# Tuning a minibinder against Kelch domain containing 3

The starting design was a 63-residue minibinder that laid two strands and a helix against a segment of tetrapod Kelch domain containing 3.

Target: MPRWTVHLEGGPRRVNHAAVAVGHQVFSFGGYCSGEDYETLRQIDVHVFNAVSLRWRKLPPSACIPSKVPYMRYGHTAVLIDDTIYIWGGRNDTEGACNVLYTFTPGNEQWATPRVSGQIPGARDGHSACVFEKTMLFLVDMSS

Starting binder: GLIEIFIASPMRRKGSKEPLPQAVWFKMTIKEVIALFKELKAAGDDEDKVNEVYEKHGFKLPQ

Co-folded model of the target and the binder:
Amino acid sequence: MPRWTVHLEGGPRRVNHAAVAVGHQVFSFGGYCSGEDYETLRQIDVHVFNAVSLRWRKLPPSACIPSKVPYMRYGHTAVLIDDTIYIWGGRNDTEGACNVLYTFTPGNEQWATPRVSGQIPGARDGHSACVFEKTMLFLVDMSS
Amino acid sequence: GLIEIFIASPMRRKGSKEPLPQAVWFKMTIKEVIALFKELKAAGDDEDKVNEVYEKHGFKLPQ
């Protein structure tokens, strides 16, 4: 099933961001907005929409070790598997395209870099991803 | 053609001396993906069968 982006009043005004619904909350990670800084290696923005209160909020910068938190980026994907959001790919103007897998746990707002093995895909942005089965993830490479 | 997938928390073997991977990336055809998922479903919670399925598809569980 294709993923779609919801644009709501008061929320981020971005394209090529990744958004994931978790319960009554929608988590939005990074994305492109003209005039924003994608050269400085600052933490990725996280915005949360609460479907009960109908309000957006921007999460404060994470206290996690910098290597565990993705830089601000666009063209990445985010998917929910169980209670964990997996973020992959995307690009920043300084670092270029990324091939590191990150996780964000909504319950405690913690970032991590999970231990991965196998045939890690080449760094890329502008790809698509979907979930097949709640415990598994497809990453579908789409030609640009 | 080949597609790229990852599987979160793929291994269920207990007692491994090495830390288990939390995600494993595969590069395989769509037919191989379908077979992998069917075989994993059939293996259920049987750790030995699950590990055999992954090994058949090119990944070995750390010792």

Binder strand 1 paired with the backbone of target L137 and L139, while strand 2 followed target R115 to Q119 and set its W25 against target W88, I120 and P121. Helix 1 covered target F132, M136 and F138.

All structures and rankings here are computed predictions, with nothing measured at the bench. Each trial modified the running best, and its mutations were carried forward only if it ranked better.

## 1. E4S and I5V

Binder E4 formed a salt bridge with target R124, and I5 rested on target F138. The variant ranked worse and could not be placed reliably. Losing the charge pair or some hydrophobic bulk may have been responsible.

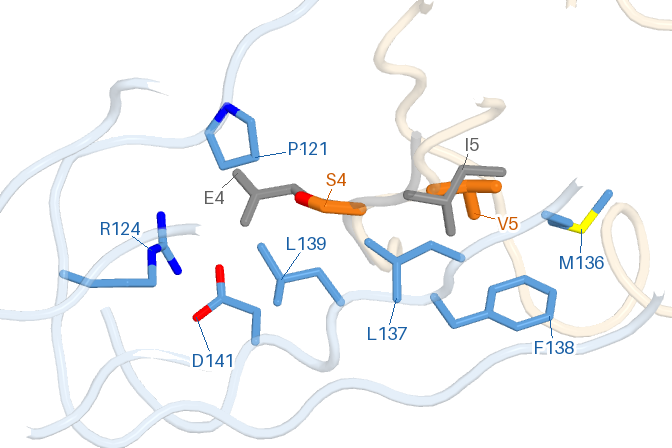
E4S and I5V near target R124 and F138, with old side chains gray, new ones orange and target residues blue. Dashes in these pictures mark polar contacts in a single prediction; the text follows the consensus of the predictions, so the two can differ.

## 2. E18D

E18, in a binder loop, had no lasting target contact. Shortening it ranked worse. D18 found no steady partner either, and although the binder shifted, the local contacts do not explain why.

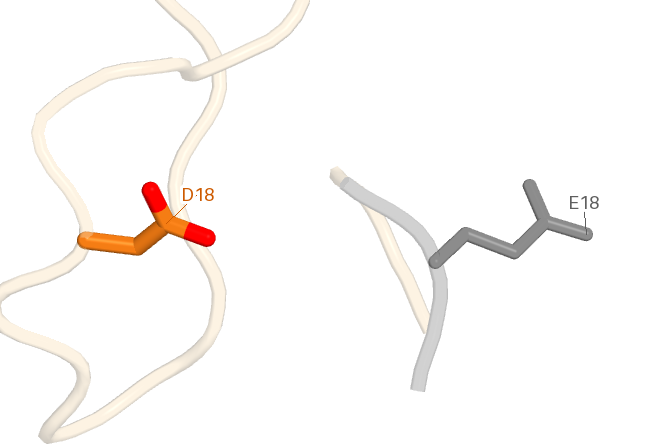
E18D, with the old binder laid onto the new pose and no target residue close enough to draw.

## 3. P21S and A23I

Binder P21 touched target S117, and A23 made backbone hydrogen bonds to target R115 and S117. The ranking hardly moved. In a shifted pose, S21 bonded to target R115 and I23 reached target L101 and P114, gains perhaps offset by the loss of binder E4's salt bridge.

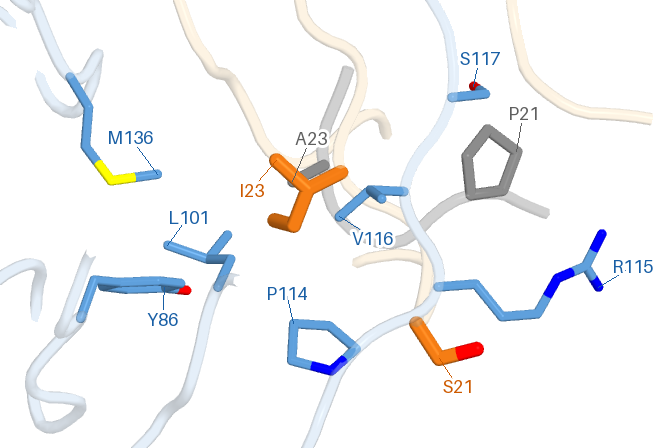
P21S and A23I beside target L101, P114, R115 and S117.

## 4. V24Q and W25F

Binder V24 grazed target S117 and G118, while W25 lay against target W88, Q119, I120, P121 and L139. This pair ranked better and became the running best.

Q24 stayed peripheral, whereas F25 added target L101, V116 and F138. Strand 1 changed register, pairing binder L2 with target M142 and binder E4 with target V140. The smaller ring may have allowed this reseating, but neither mutation was tested alone.

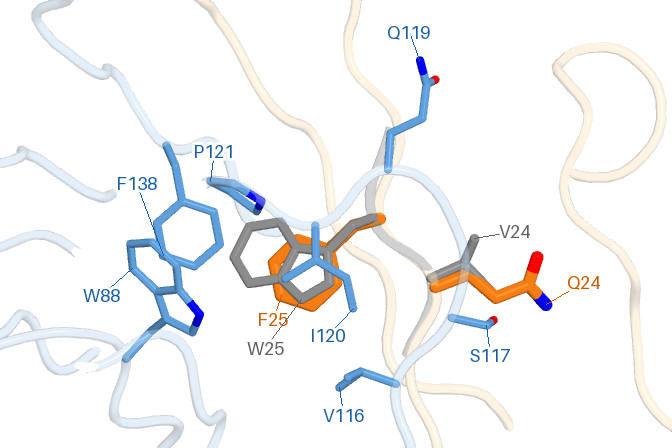
V24Q and W25F with target W88, V116, S117 and F138.

## 5. E4R and R12W

Binder E4 now paired with target V140 and touched target M142, and R12 formed a salt bridge with target D82. The result ranked far worse, with no dependable pose. Either the charge reversal or the removal of that bridge could account for it.

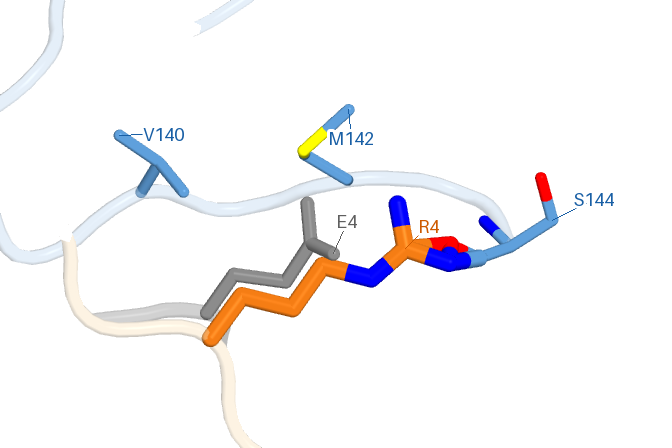
E4R near target V140, M142 and S144.

## 6. Q22H

Q22, on binder strand 2, leaned against target R115. Histidine ranked about the same. It kept that contact, touched target V116 and hydrogen-bonded to target S117, apparently for little net benefit.

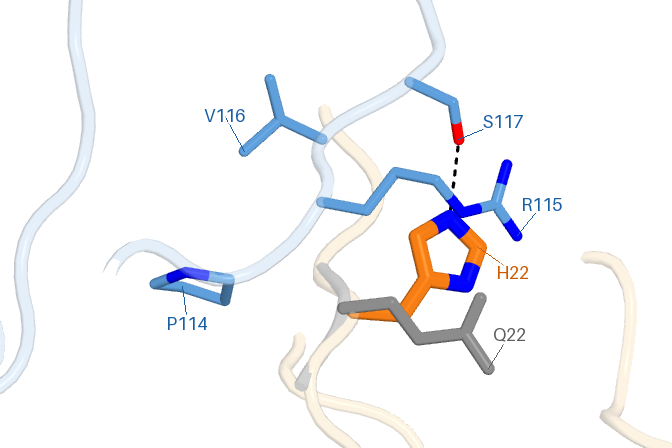
Q22H alongside target R115, V116 and S117.

## 7. A23W

Binder A23 held target R115 and S117 through its backbone alone. With tryptophan, the design ranked far better and became the running best.

W23 preserved those bonds, packed against target I81, Y86, L101, P114 and M136, and hydrogen-bonded to target Y86. The broad indole probably covered a hydrophobic patch that a methyl group could not reach, with its ring NH offering a partner for the tyrosine hydroxyl.

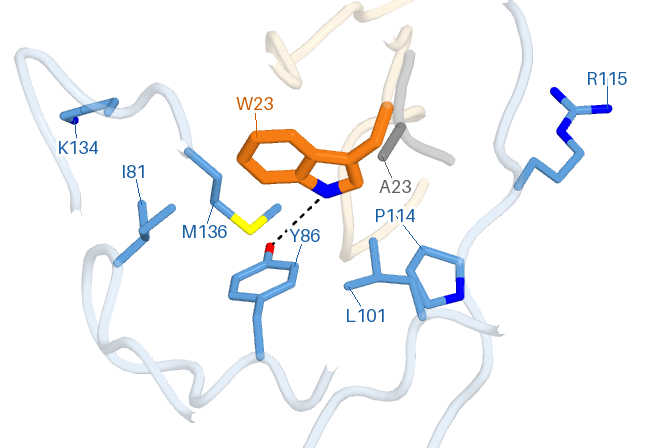
A23W among target I81, Y86, L101, P114 and M136.

## 8. L2Y and Y54F

Binder L2 paired with and packed against target M142, and Y54 on helix 2 touched target T135. The ranking was essentially unchanged. Both replacements kept those contacts, suggesting some tolerance at these sites.

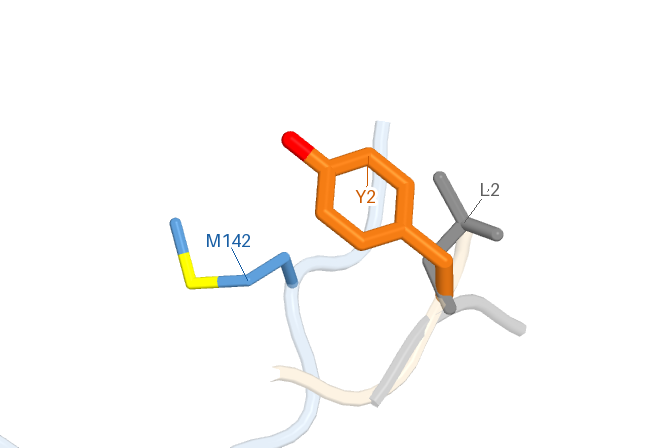
L2Y next to target M142.

## 9. F25A and K41R

Binder F25 sat among target V116, Q119, I120, P121 and F138, while K41 on helix 1 touched target E133. Together the mutations ranked far worse. A25 retained only backbone bonds, and R41 moved to target F132. Emptying the aromatic site is the likelier cause, though it was not isolated.

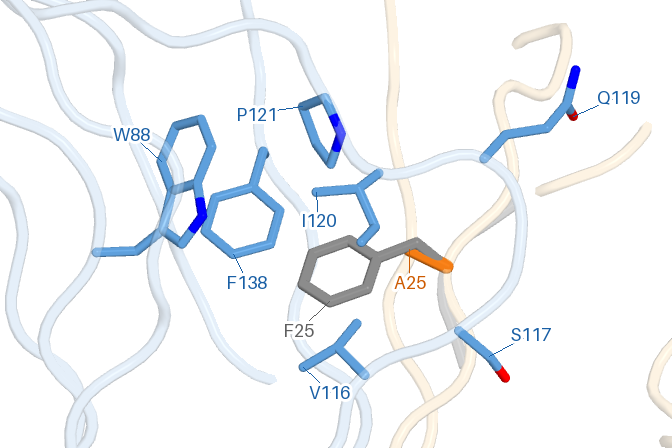
F25A with target V116, I120, P121 and F138.

## 10. L2H and L20V

Binder L2 lay against target M142, and loop residue L20 against target T84 and T103. This variant ranked roughly level with the running best. H2 kept its partner and V20 moved to target Y86 and P114, plausibly an even exchange.

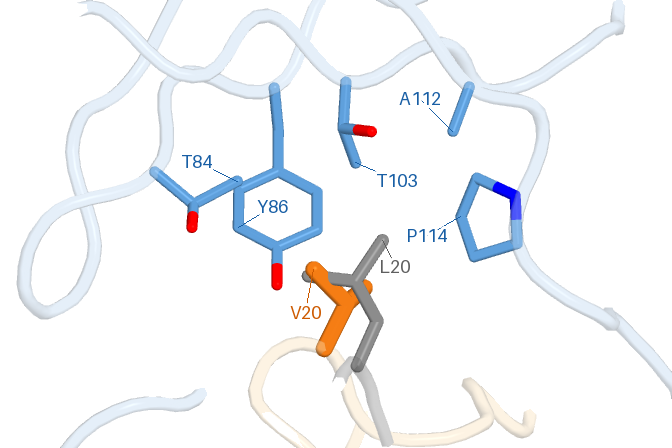
L20V near target T84, Y86, T103 and P114.

## 11. E4V and W23T

Binder E4 contacted target V140 and M142, and W23 covered the patch around target Y86. The design ranked far worse. V4 preserved its contacts, but the side chain of T23 reached only target L101. Given trial 7, losing the indole probably explains much of the drop.

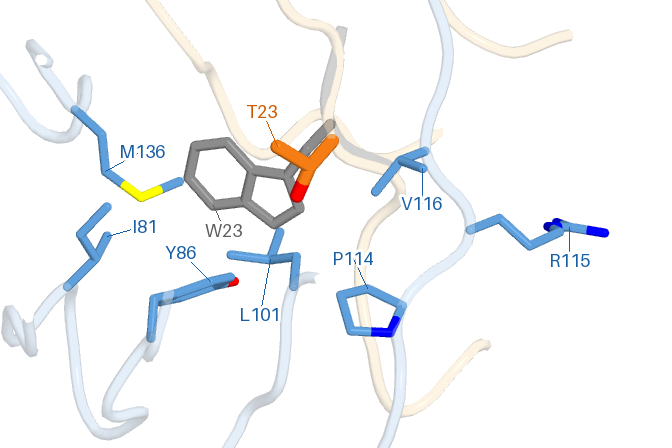
W23T facing target I81, Y86, L101 and M136.

## 12. F6L and Y54R

Binder F6 touched target Q119, P121 and V140, and Y54 rested on target T135. Replacing both ranked worse. L6 traded target Q119 for side-chain contact with target F138, while R54 hydrogen-bonded to target E133 and T135. These contacts may not have made up for the flat surface of one or both rings.

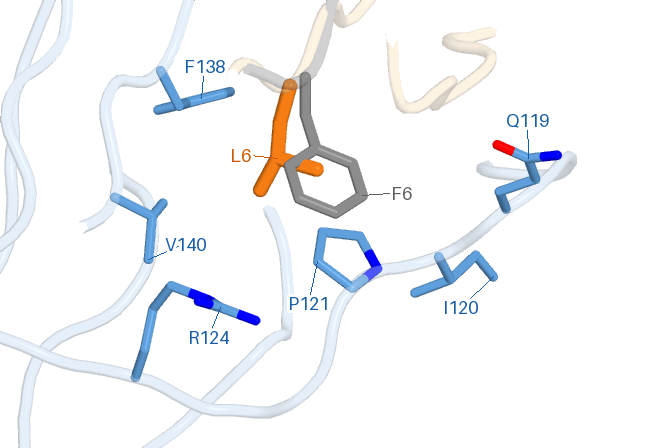
F6L beside target Q119, P121, F138 and V140.

## 13. E4L and A8F

Along binder strand 1, E4 paired with target V140 and A8 with target M136. The combination ranked far worse, and no convincing placement emerged. Phenylalanine may have crowded the interface, although removing the glutamate could also have mattered.

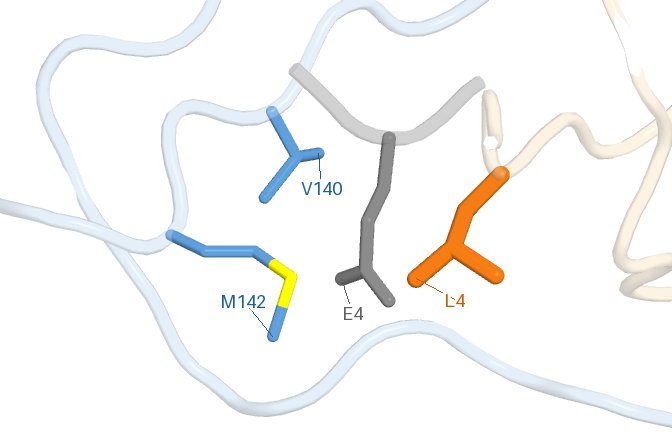
E4L near target V140 and M142, with the variant laid onto the earlier design's pose.

## 14. A8L

Binder A8 tucked its methyl against target M136. Leucine ranked worse. It extended to target L101 and F138, but binder W23 lost its hydrogen bond to target Y86. Extra bulk here seems to have disturbed the tryptophan sharing that patch.

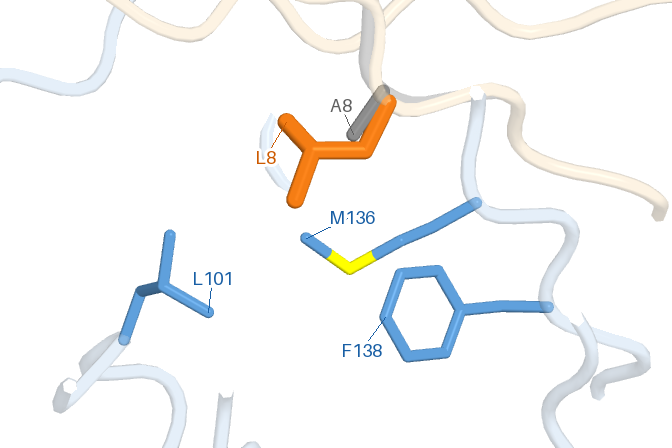
A8L with target L101, M136 and F138.

## 15. S9T and Q24V

Binder S9 only brushed target T135, as Q24 did target S117. The pair ranked better and was adopted as the running best.

Both new side chains stayed marginal, and binder P62 gained contact with target S117, so the contacts explain little. Threonine and valine are beta-branched and favor extended backbones, so either may have steadied its strand.

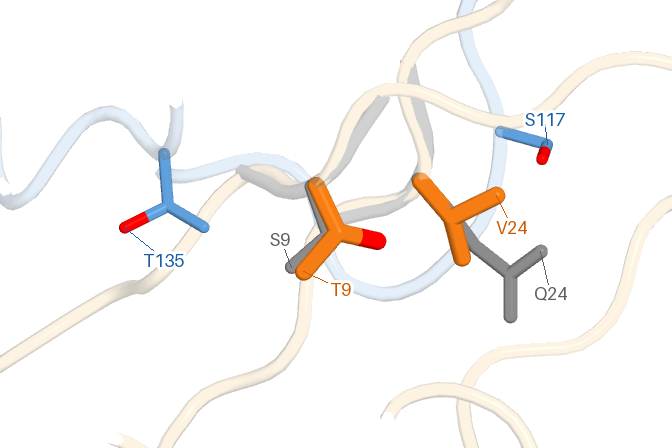
S9T and Q24V near target T135 and S117.

## 16. T9V

The new binder T9 scarcely reached target T135. Valine made no real difference to the ranking. It packed more fully on that residue, but the two similar shapes probably served the strand equally well.

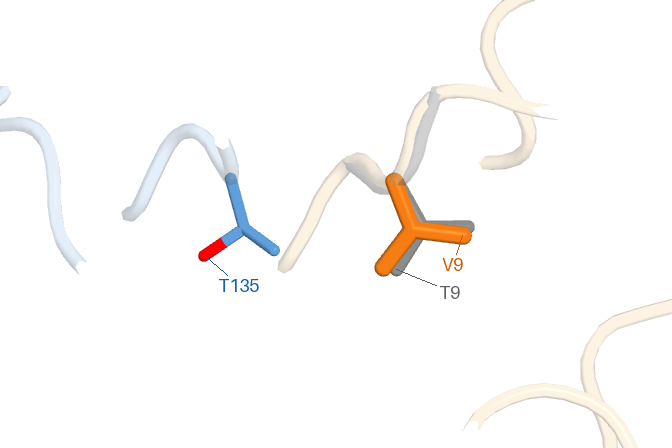
T9V next to target T135.

## 17. L20M and F37I

Binder L20 touched target T103, and F37 on helix 1 spanned target F132 and L137. This trial ranked far worse. M20 merely skimmed target Y86 and P114, I37 lost target L137, and binder W23 lost its hydrogen bond to target Y86. Poorer packing at either site could be responsible.

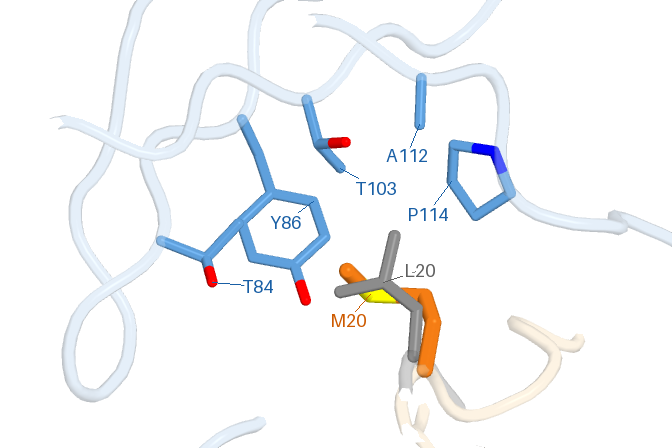
L20M near target Y86, T103 and P114.

## 18. L20Y and V24N

Binder L20 rested on target T103, while V24 grazed target S117. The variant ranked far worse. Y20 moved onto target A112 and P114, and N24 hydrogen-bonded to target S117, which binder P62 no longer touched. The bulky ring or asparagine's weak preference for strands may have outweighed the new bond.

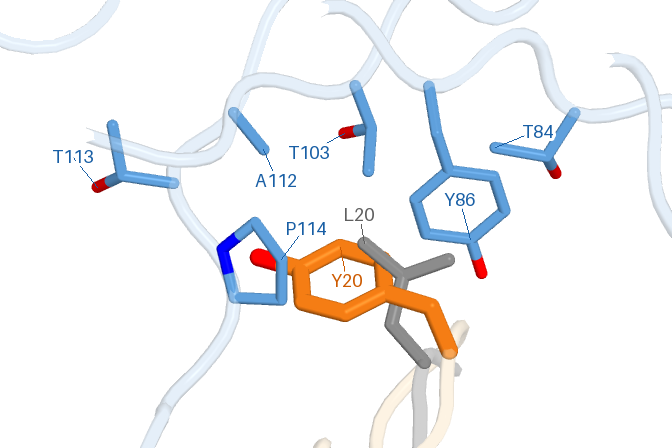
L20Y beside target T103, A112 and P114.

## 19. A8L and W23I

Binder A8 touched target M136, which W23 also covered along with target I81, Y86, L101 and P114. Changing both ranked far worse. L8 added target L101 and F138, while I23 gained target V116 but lost target I81, M136 and the Y86 hydrogen bond. A8L had already hurt alone, and these aliphatic chains apparently could not stand in for the indole.

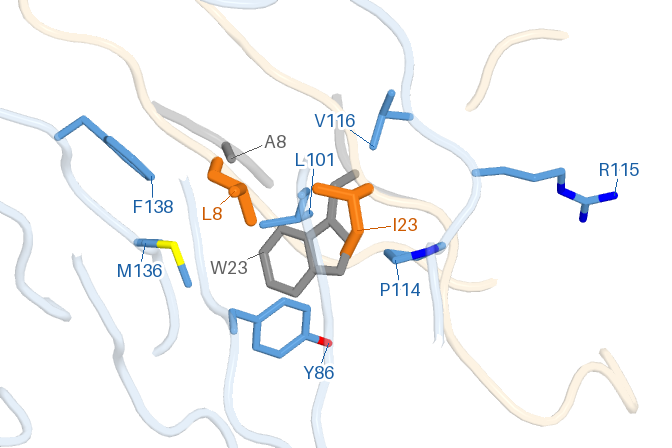
A8L and W23I among target Y86, L101, M136 and F138.

## The best design

The design from trial 15 was the overall best and ranked far better than the start, with a confidently predicted interface. It carried S9T, A23W and W25F, position 24 having returned to valine.

Final binder: GLIEIFIATPMRRKGSKEPLPQWVFFKMTIKEVIALFKELKAAGDDEDKVNEVYEKHGFKLPQ

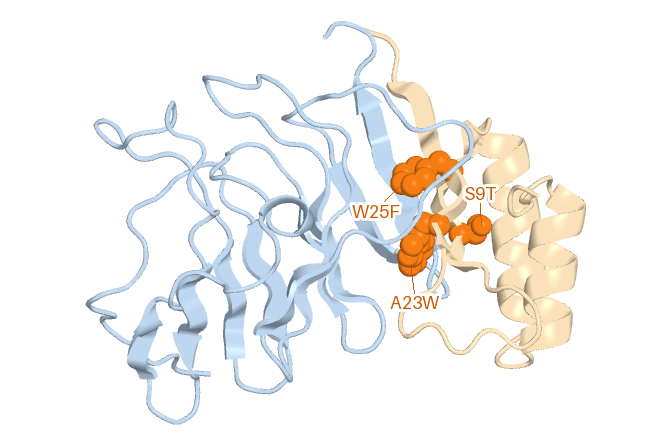
The final complex, with the target pale blue, the binder pale orange and side chains that differ from the start as orange spheres.

## What this target wants

The predictions favored a binder that paired one strand with target M136 to M142 and another with target R115 to Q119, then covered the nearby hydrophobic surface with rings. Tryptophan at binder position 23 had the clearest support, combining broad packing with a hydrogen bond to target Y86. Phenylalanine at 25 suited the site around target I120 and F138. That evidence came from paired mutations, as did the case for binder F6, F37 and beta-branched residues at 9 and 24.

The predictions also favored keeping binder A8 small and retaining E18, which ended up in a salt bridge with target R115. Binder positions 2 and 22 tolerated the changes tried. Shrinking W23 or removing the ring at 6, 25 or 37 accompanied worse rankings, as did replacing E4 or putting methionine or tyrosine at 20, though each came with a second mutation.